# Fitting a nanobody to the strands of SsrA-binding protein

This site on bacterial SsrA-binding protein posed a mixed chemical problem. Its strands placed greasy side chains among glutamates, lysines and exposed backbone, so a binder had to cover nonpolar surface without leaving polar groups buried and unpaired. All structures and binding outcomes here were computed, with nothing measured at the bench.

Target sequence: MVGRALEPSIQSISKNRKAHMRFTVLEAFEAGIVLKGFEVKSLRDGKVSLEEGVVRIDRGEAFLMNVHIPPYKHISHNVEYEPTRTRKLLMHREQINKISAQAQAKGLALFPLELYFKNGRAKVAVGMGKGKKAQDQREDIKKRDAEREIRRI

Starting nanobody: EVQLVESGGGLVQPGGSLRLSCAASGRTSSILAMAWYRQAPGKGRELVAGIMSGTITLYADSVKGRFTISRDNAKNTLYLQMNSLRPEDTAVYYCAASRRWIPLLDLLREESYDYWGQGTLVTVSS

A model of the two together, with the target as the first chain:
């Protein structure tokens, strides 16, 4: 029996499928994310899209914007909830400062690549890179896996 | 256009330690993912550990807590610190790399990596 290579404490929630077409990814790093308790439950349902997501650094803190997390279906009707609310990302201040300086100096964008659970905690892989034009994207479109055929685009 | 050379293998007793290195050369500035794989005699190649962009790591269950993957981007070198070695860790260890971002669970797939080293032998025997 070949050994199981998968780390059992990691569960992928959502991948940014447009990232490769929109950006040349130069670096990626892991951040925690501040969530409401019912958002954690909603993430386990997997209906989260990262494709419109943006990461911004503001006054030494990092934020994930434009990511829709649907309300958990058992949430109280009295709870006010904005599904696209801005969410704080958790990383060391030194890392935030370094990323901010590097992105500003080179005109790089910050964007979510993947959302996952790792050791029971929600994490975001954040990409740093530069945007692509449409002609550049064709060179990055190689014979892909079956994902597009499964979706029947 | 990327070449990978492993070193640091050898013979070690059970419970011992080794540190493997993988020197990358060529167009290394675009390497986003690296991994260590191993192949024991008569068995298929399996992931030991993967690292994305120097900081995001994934380990096989069999080595978690004993092995540590790390990458020095300035030296273009991937490391595997192997502690508490066991006879079942005996294998040829291979370095692998990709210039593309790889979704985290796809670090487990050999097909995700375009560049491979020739391997370094680790033997754990009394």
């Amino acid at each position: 029996m070949v050994g199981r290579a998968l780390e059992p404490s990691i569960q992928s929630i959502s991948k940014n499928r447009k990232a490769h077409m929109r950006f040349t990814v130069l670096e990626a790093f892991e951040a925690g994310i501040v969530l409401k308790g019912f958002e954690v439950k909603s993430l386990r349902d997997g209906k989260v899209s990262l494709e419109e997501g943006v990461v911004r650094i503001d006054r030494g803190e990092a934020f994930l914007m434009n990511v829709h997390i649907p309300p958990y279906k058992h949430i109280s009707h009295n709870v006010e909830y904005e599904p696209t609310r801005t969410r704080k990302l958790l990383m060391h201040r030194e890392q935030i400062n370094k990323i901010s300086a590097q992105a500003q100096a080179k005109g790089l964008a910050l964007f979510p690549l993947e959302l996952y659970f790792k050791n029971g905690r929600a994490k975001v892989a954040v990409g740093m890179g530069k945007g692509k034009k449409a002609q550049d994207q064709r060179e990055d479109i190689k014979k892909r896996d079956a994902e597009r055929e499964i979706r029947r685009i | 256009e990327v070449q990978l050379v492993e070193s640091g293998g050898g013979l070690v007793q059970p419970g011992g330690s080794l540190r493997l290195s993988c020197a990358a050369s060529g167009r290394t500035s675009s390497i986003l993912a690296m991994a260590w794989y191993r192949q024991a005699p008569g068995k298929g190649r399996e992931l030991v550990a993967g690292i994305m962009s120097g900081t995001i790591t994934l380990y096989a269950d069999s080595v978690k807590g004993r092995f540590t993957i790390s990458r020095d981007n300035a030296k273009n070198t991937l490391y595997l610190q192997m502690n508490s070695l066991r006879p079942e860790d005996t294998a040829v260890y291979y370095c692998a790399a990709s210039r593309r971002w790889i979704p985290l669970l796809d670090l487990l797939r050999e097909e995700s990596y375009d560049y491979w080293g020739q391997g370094t032998l680790v033997t754990v025997s009394s």

Numbering runs sequentially along each chain, with no antibody scheme. In the starting model, the binder's CDR1 residue L32 rested on target V25 and L26, while I56 in CDR2 covered target A28, F29 and E30. From CDR3, W101, P103, L104 and L108 reached the target. Each round altered the best design so far, and every swap names a binder residue.

## CDR2 and the strand around target A28

Round 1 paired T55->N with Y59->N, both in CDR2, and predicted affinity was about the same. T55 had only grazed target A28, F29 and E30, and N55 found no lasting partner. N59 turned a faint contact into packing and hydrogen bonds with target E7, while binder W101 lost target V25. The new bonds brought no net benefit, and the starting design stayed.

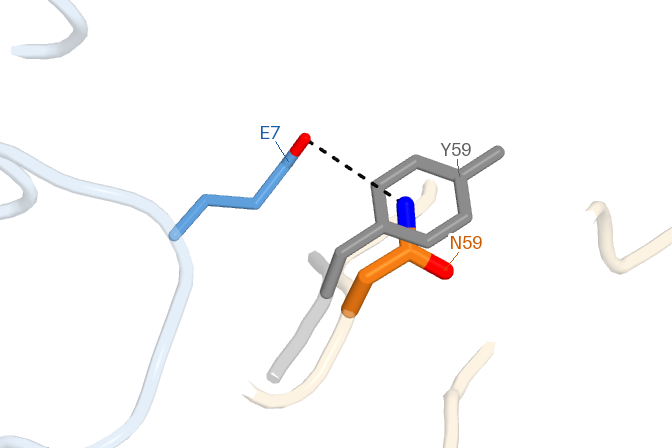
Y59->N beside target E7, with the old side chain in gray, the new one in orange and the target in blue. Dashes in these pictures mark polar contacts in a single prediction; some don't hold up in repeat predictions, and the text doesn't count them.

In round 2, T55->M also left predicted affinity essentially unchanged. Methionine traded threonine's light touch on the strand for an equally light one on target Q95, in a helix, and binder W101 again slipped off V25. The longer side chain apparently found little to bury against, and it was not kept.

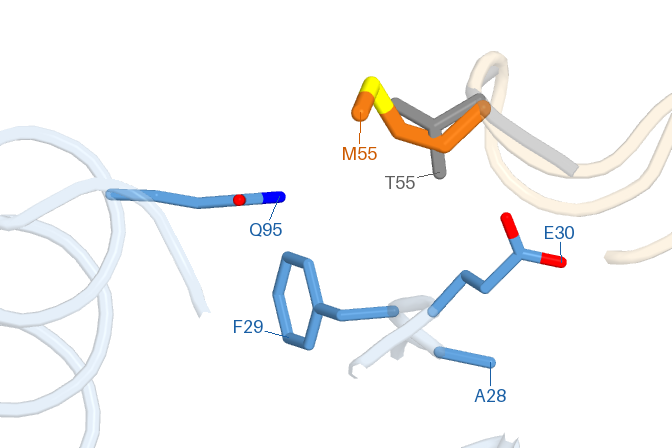
T55->M with target A28, F29, E30 and Q95.

Round 3 combined I56->T with L108->Y and was expected to reduce affinity sharply. I56 had covered target A28 through E30 and L108 had leaned on target L6, but the variant could not be placed reliably. A smaller, polar threonine may have covered the strand poorly, although the bulky tyrosine could also have been responsible.

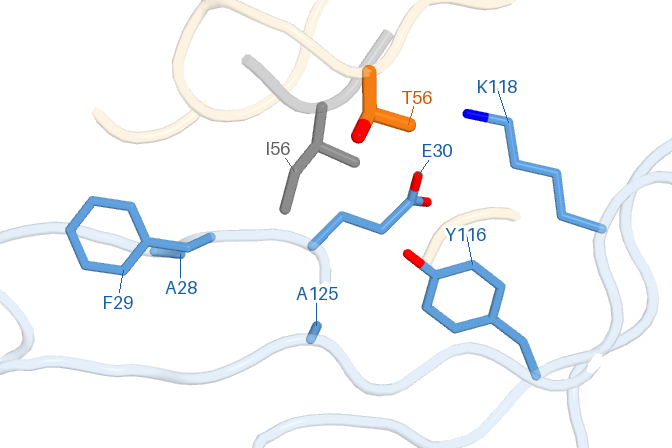
I56->T among target A28, F29, E30, Y116, K118 and A125.

## The nonpolar contacts of CDR3 and CDR1

With W101->P in round 4, predicted affinity was lower. The tryptophan had spanned target H20, V25, L113 and E114, and without it no dependable binding geometry emerged. Proline offers far less surface and restricts the backbone, either of which could have hurt.

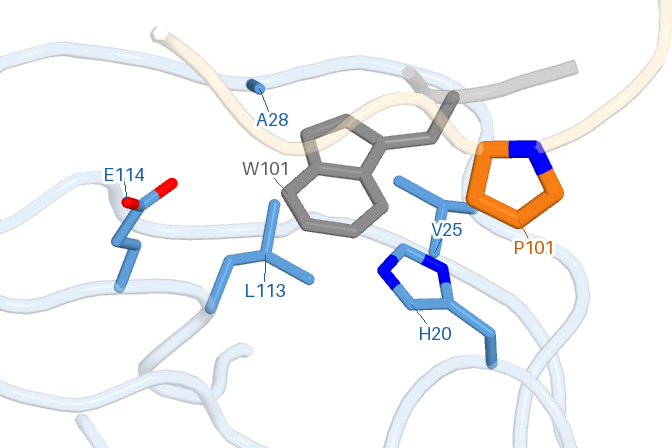
W101->P near target H20, V25, A28, L113 and E114.

Round 5 introduced L32->F and I56->K, and predicted affinity fell steeply. Both original residues had lain along the target strand from V25 to E30, whereas the variant's placement was uncertain. A rigid ring might have crowded that strand, or lysine might have brought a charge into nonpolar packing. The pair left those explanations unresolved.

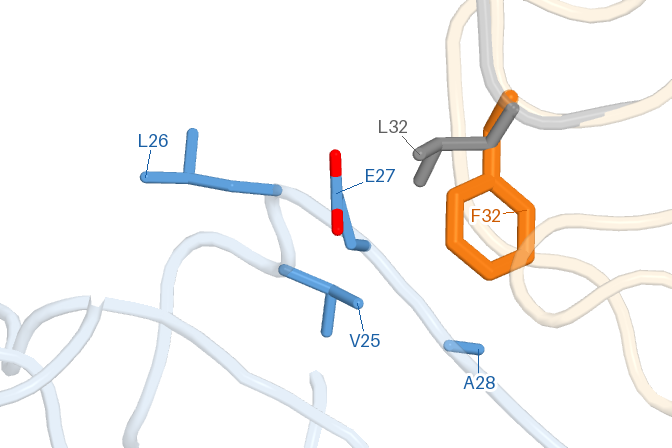
L32->F laid onto the earlier design's pose, beside target V25, L26, E27 and A28.

P103->Q and L108->I, tested together in round 6, were expected to reduce affinity. P103 had sat against target K15 and L108 against target L6, but the new model was too uncertain to assign contacts. Losing proline may have loosened CDR3, though the isoleucine's share was unknown.

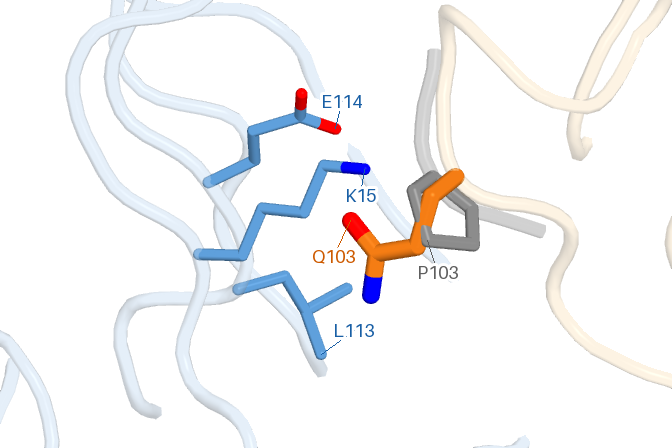
P103->Q with target K15, L113 and E114.

Round 7 made Y59->I and W101->K, giving much lower predicted affinity. Y59 had merely brushed target L6 and E7, while W101 had covered a broad patch including target V25 and L113. No trustworthy pose remained. Given round 4, replacing the wide ring with a thin, charged chain seemed the likelier cause. The starting design still led.

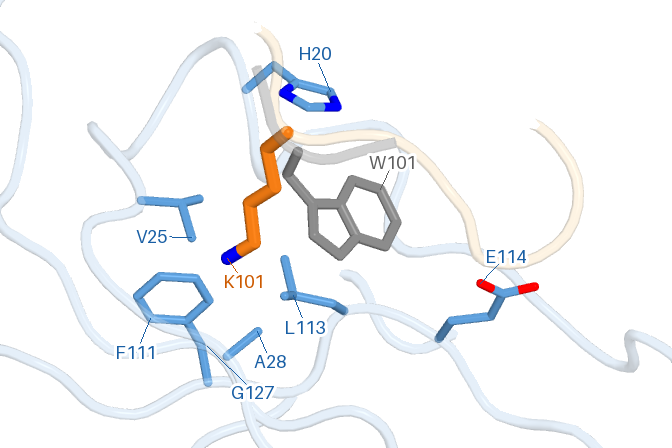
W101->K laid onto the earlier design's pose, with target residues including H20, V25, L113 and E114.

## CDR3 near target I10, K15 and Y116

In round 8, L104->I was expected to enhance affinity, and it was carried forward. Isoleucine retained leucine's packing on target I10 and Y116 and its backbone hydrogen bond to E114, and added packing on E114. Neighboring binder L105 now reached target I10, although W101 lost V25. Branching next to the backbone favors an extended chain, which may have helped this stretch lie against the target strands.

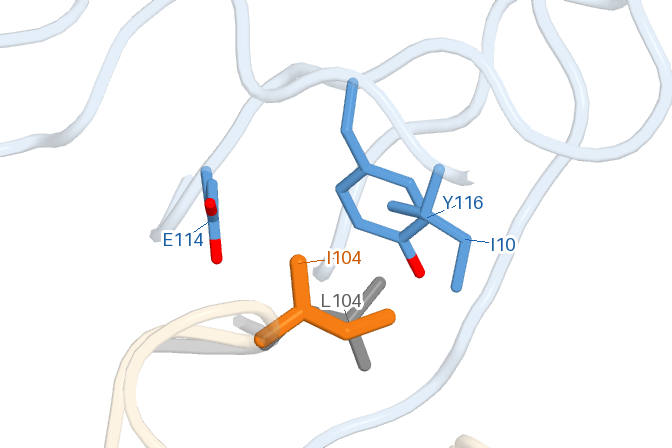
L104->I against target I10, E114 and Y116.

Round 9 tried I104->V, and predicted affinity was far lower. Valine kept the same partners, but the nanobody shifted, with W101 leaving target E114 for A28 and A125. Valine shares isoleucine's branching, so that feature alone was insufficient. Isoleucine's extra carbon probably helped seat the loop.

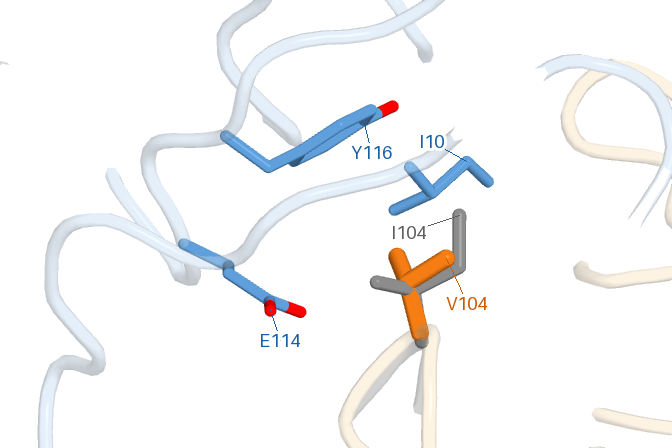
I104->V against target I10, E114 and Y116.

Farther along CDR3, round 10's D106->S and E111->L lowered predicted affinity. D106 had skimmed target K15, E111 had no regular partner, and neither replacement held a contact. Framework K64 also lost its packing on target E7. Removing negative charge near a target lysine might have mattered, but the contacts gave no clear explanation.

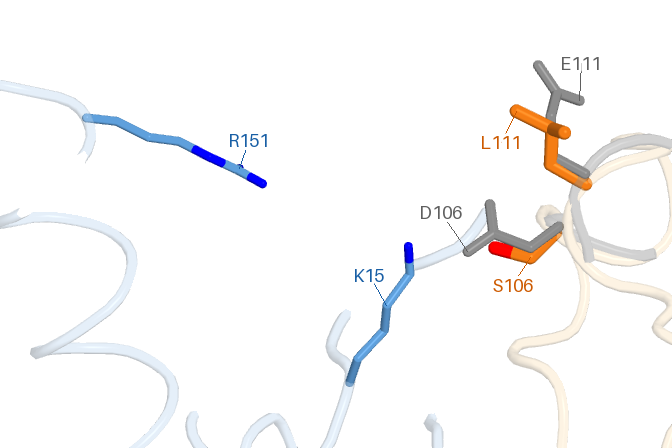
D106->S and E111->L with target K15 and R151.

## The target strand from V25 and the loop at L6

Round 11 tested L32->Y alone, which was expected to reduce affinity greatly. Leucine's packing on target V25 and L26 gave way to a complex with no reliable arrangement. Together with the phenylalanine variant, this suggested that an aromatic ring fitted poorly here.

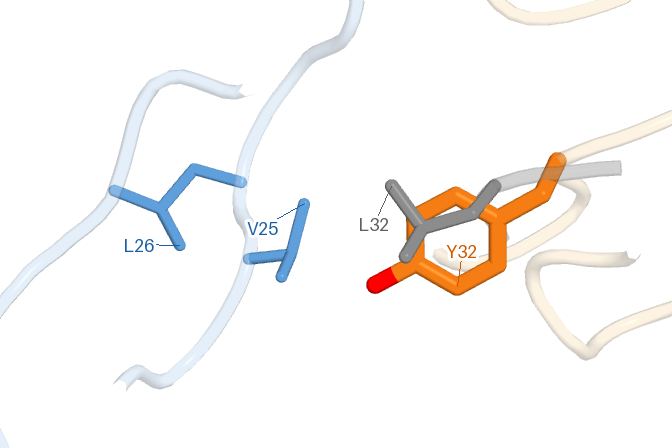
L32->Y beside target V25 and L26.

Round 12 joined S53->G to L108->N, and predicted affinity was much higher. In CDR2, S53 had packed against target E27 and A28 and hydrogen-bonded to the A28 backbone, whereas glycine scarcely reached A28. L108 had by then no stable contact, while N108 settled on target L6.

Nearby, binder T55 moved its hydrogen bond from the backbone of target A28 to that of E30, and Y59 gained backbone hydrogen bonds with target E7. Binder W101 lost its packing on E114. Glycine may have let CDR2 lie differently along the strand, but neither swap was isolated. Both entered the best design so far.

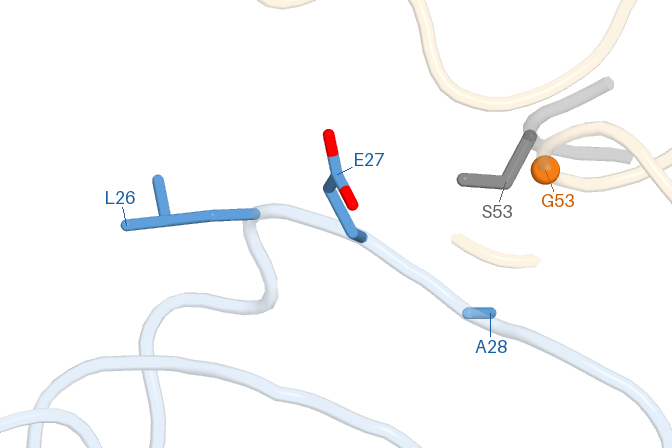
S53->G with target L26, E27 and A28.

After T55->Y and N108->P in round 13, predicted affinity dropped a long way. Y55 lay on target F29 in place of threonine's hydrogen bond to E30, and P108 lost hold of target L6. Backbone bonds from binder Y59 to target E7 and from binder D61 to target A5 disappeared as well. New packing of L32 on target E27 and W101 on E114 apparently did not compensate. Either swap could have caused the rearrangement.

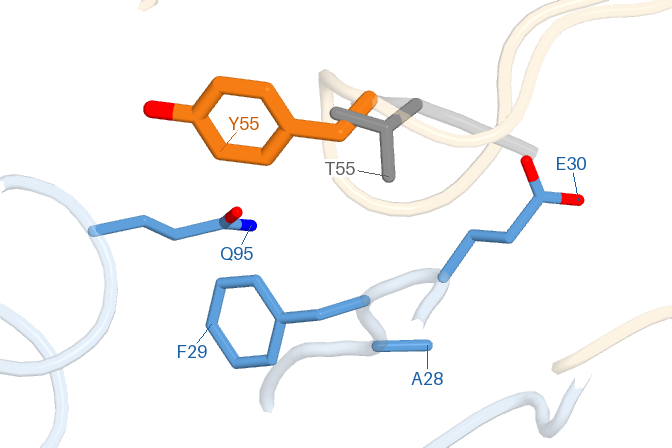
T55->Y near target A28, F29, E30 and Q95.

Round 14's N108->R made no appreciable difference to predicted affinity, so asparagine stayed. Arginine had no persistent contact with the target, binder L58 also lost target L6, and Y59 lost its bonds to E7. This argued against those loop contacts alone explaining the large changes in rounds 12 and 13.

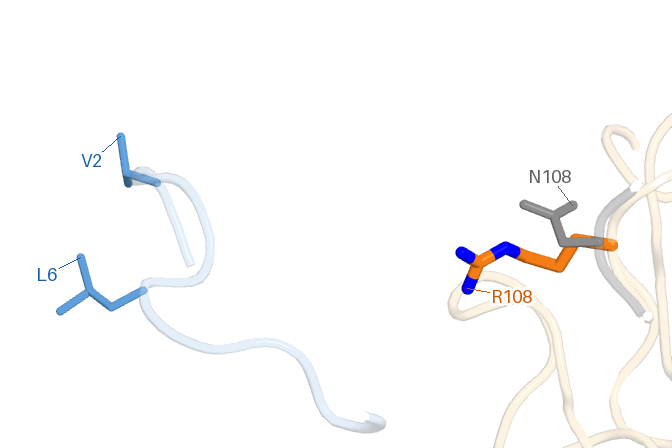
N108->R with target V2 and L6.

## CDR3 on either side of W101

In round 15, R99->K with I102->L was expected to enhance affinity, and both were kept. Neither position touched the target steadily before or after, and binder L105 lost its packing on target S12. The contacts did not explain the gain, although an effect on the loop's own shape was possible.

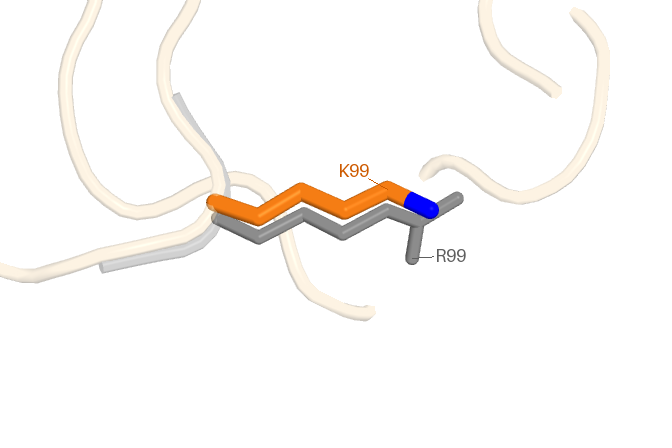
R99->K, with no target residue close enough to be drawn.

Round 16 applied I104->L, and predicted affinity came out lower. Leucine preserved the backbone hydrogen bond to target E114 and the packing on Y116 but no longer reached I10. It had touched I10 in the starting design and still trailed isoleucine, so side-chain shape probably mattered beyond that contact.

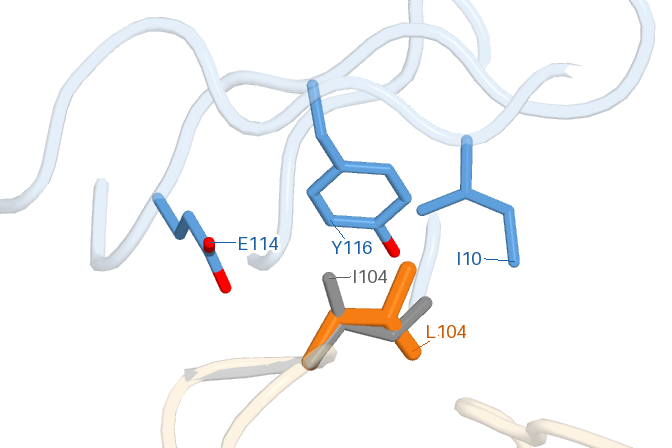
I104->L beside target I10, E114 and Y116.

## The whole interface

The best design overall came from round 15 and carried S53->G, R99->K, I102->L, L104->I and L108->N. Its predicted affinity was far higher than the start's, and its interface was modelled with confidence.

Final nanobody: EVQLVESGGGLVQPGGSLRLSCAASGRTSSILAMAWYRQAPGKGRELVAGIMGGTITLYADSVKGRFTISRDNAKNTLYLQMNSLRPEDTAVYYCAASKRWLPILDLNREESYDYWGQGTLVTVSS

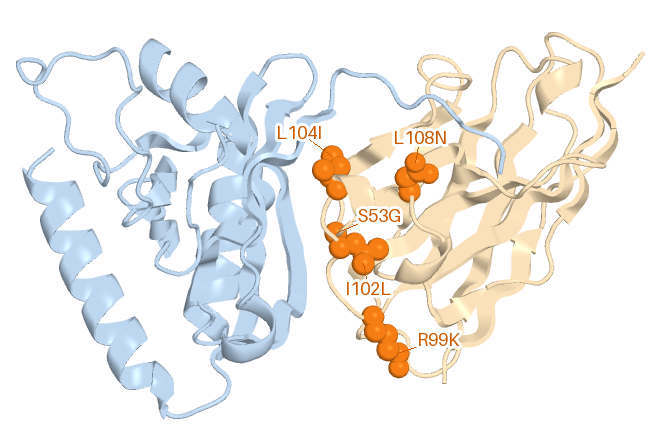
The final complex, with the target in pale blue, the binder in pale orange and side chains that differ from the start as orange spheres.

The predictions favored closely fitted nonpolar side chains on the target strands. Binder L32 covered V25 and L26, I56 covered A28 through E30 and A125, and the broad ring of W101 met A19, V25 and L113. At binder position 104, facing target I10 and Y116, isoleucine outdid both leucine and valine. Binder M52, L58, P103 and L105 added surrounding packing.

Hydrogen bonds complemented that surface, running from binder T55 to the target E30 backbone, and from the backbones of T57 and I104 to target K118 and E114. Framework K64 formed a salt bridge with target E7 and a hydrogen bond with N119. G53 with N108, and K99 with L102, were favored as pairs, though arginine served about equally at 108.

The predictions disfavored tyrosine at binder position 32, proline at 101 and a shorter side chain at 104. Paired swaps also cautioned, less directly, against phenylalanine at 32, polar or charged residues at 56, lysine at 101, replacing P103, removing both D106 and E111, and combining tyrosine at 55 with proline at 108.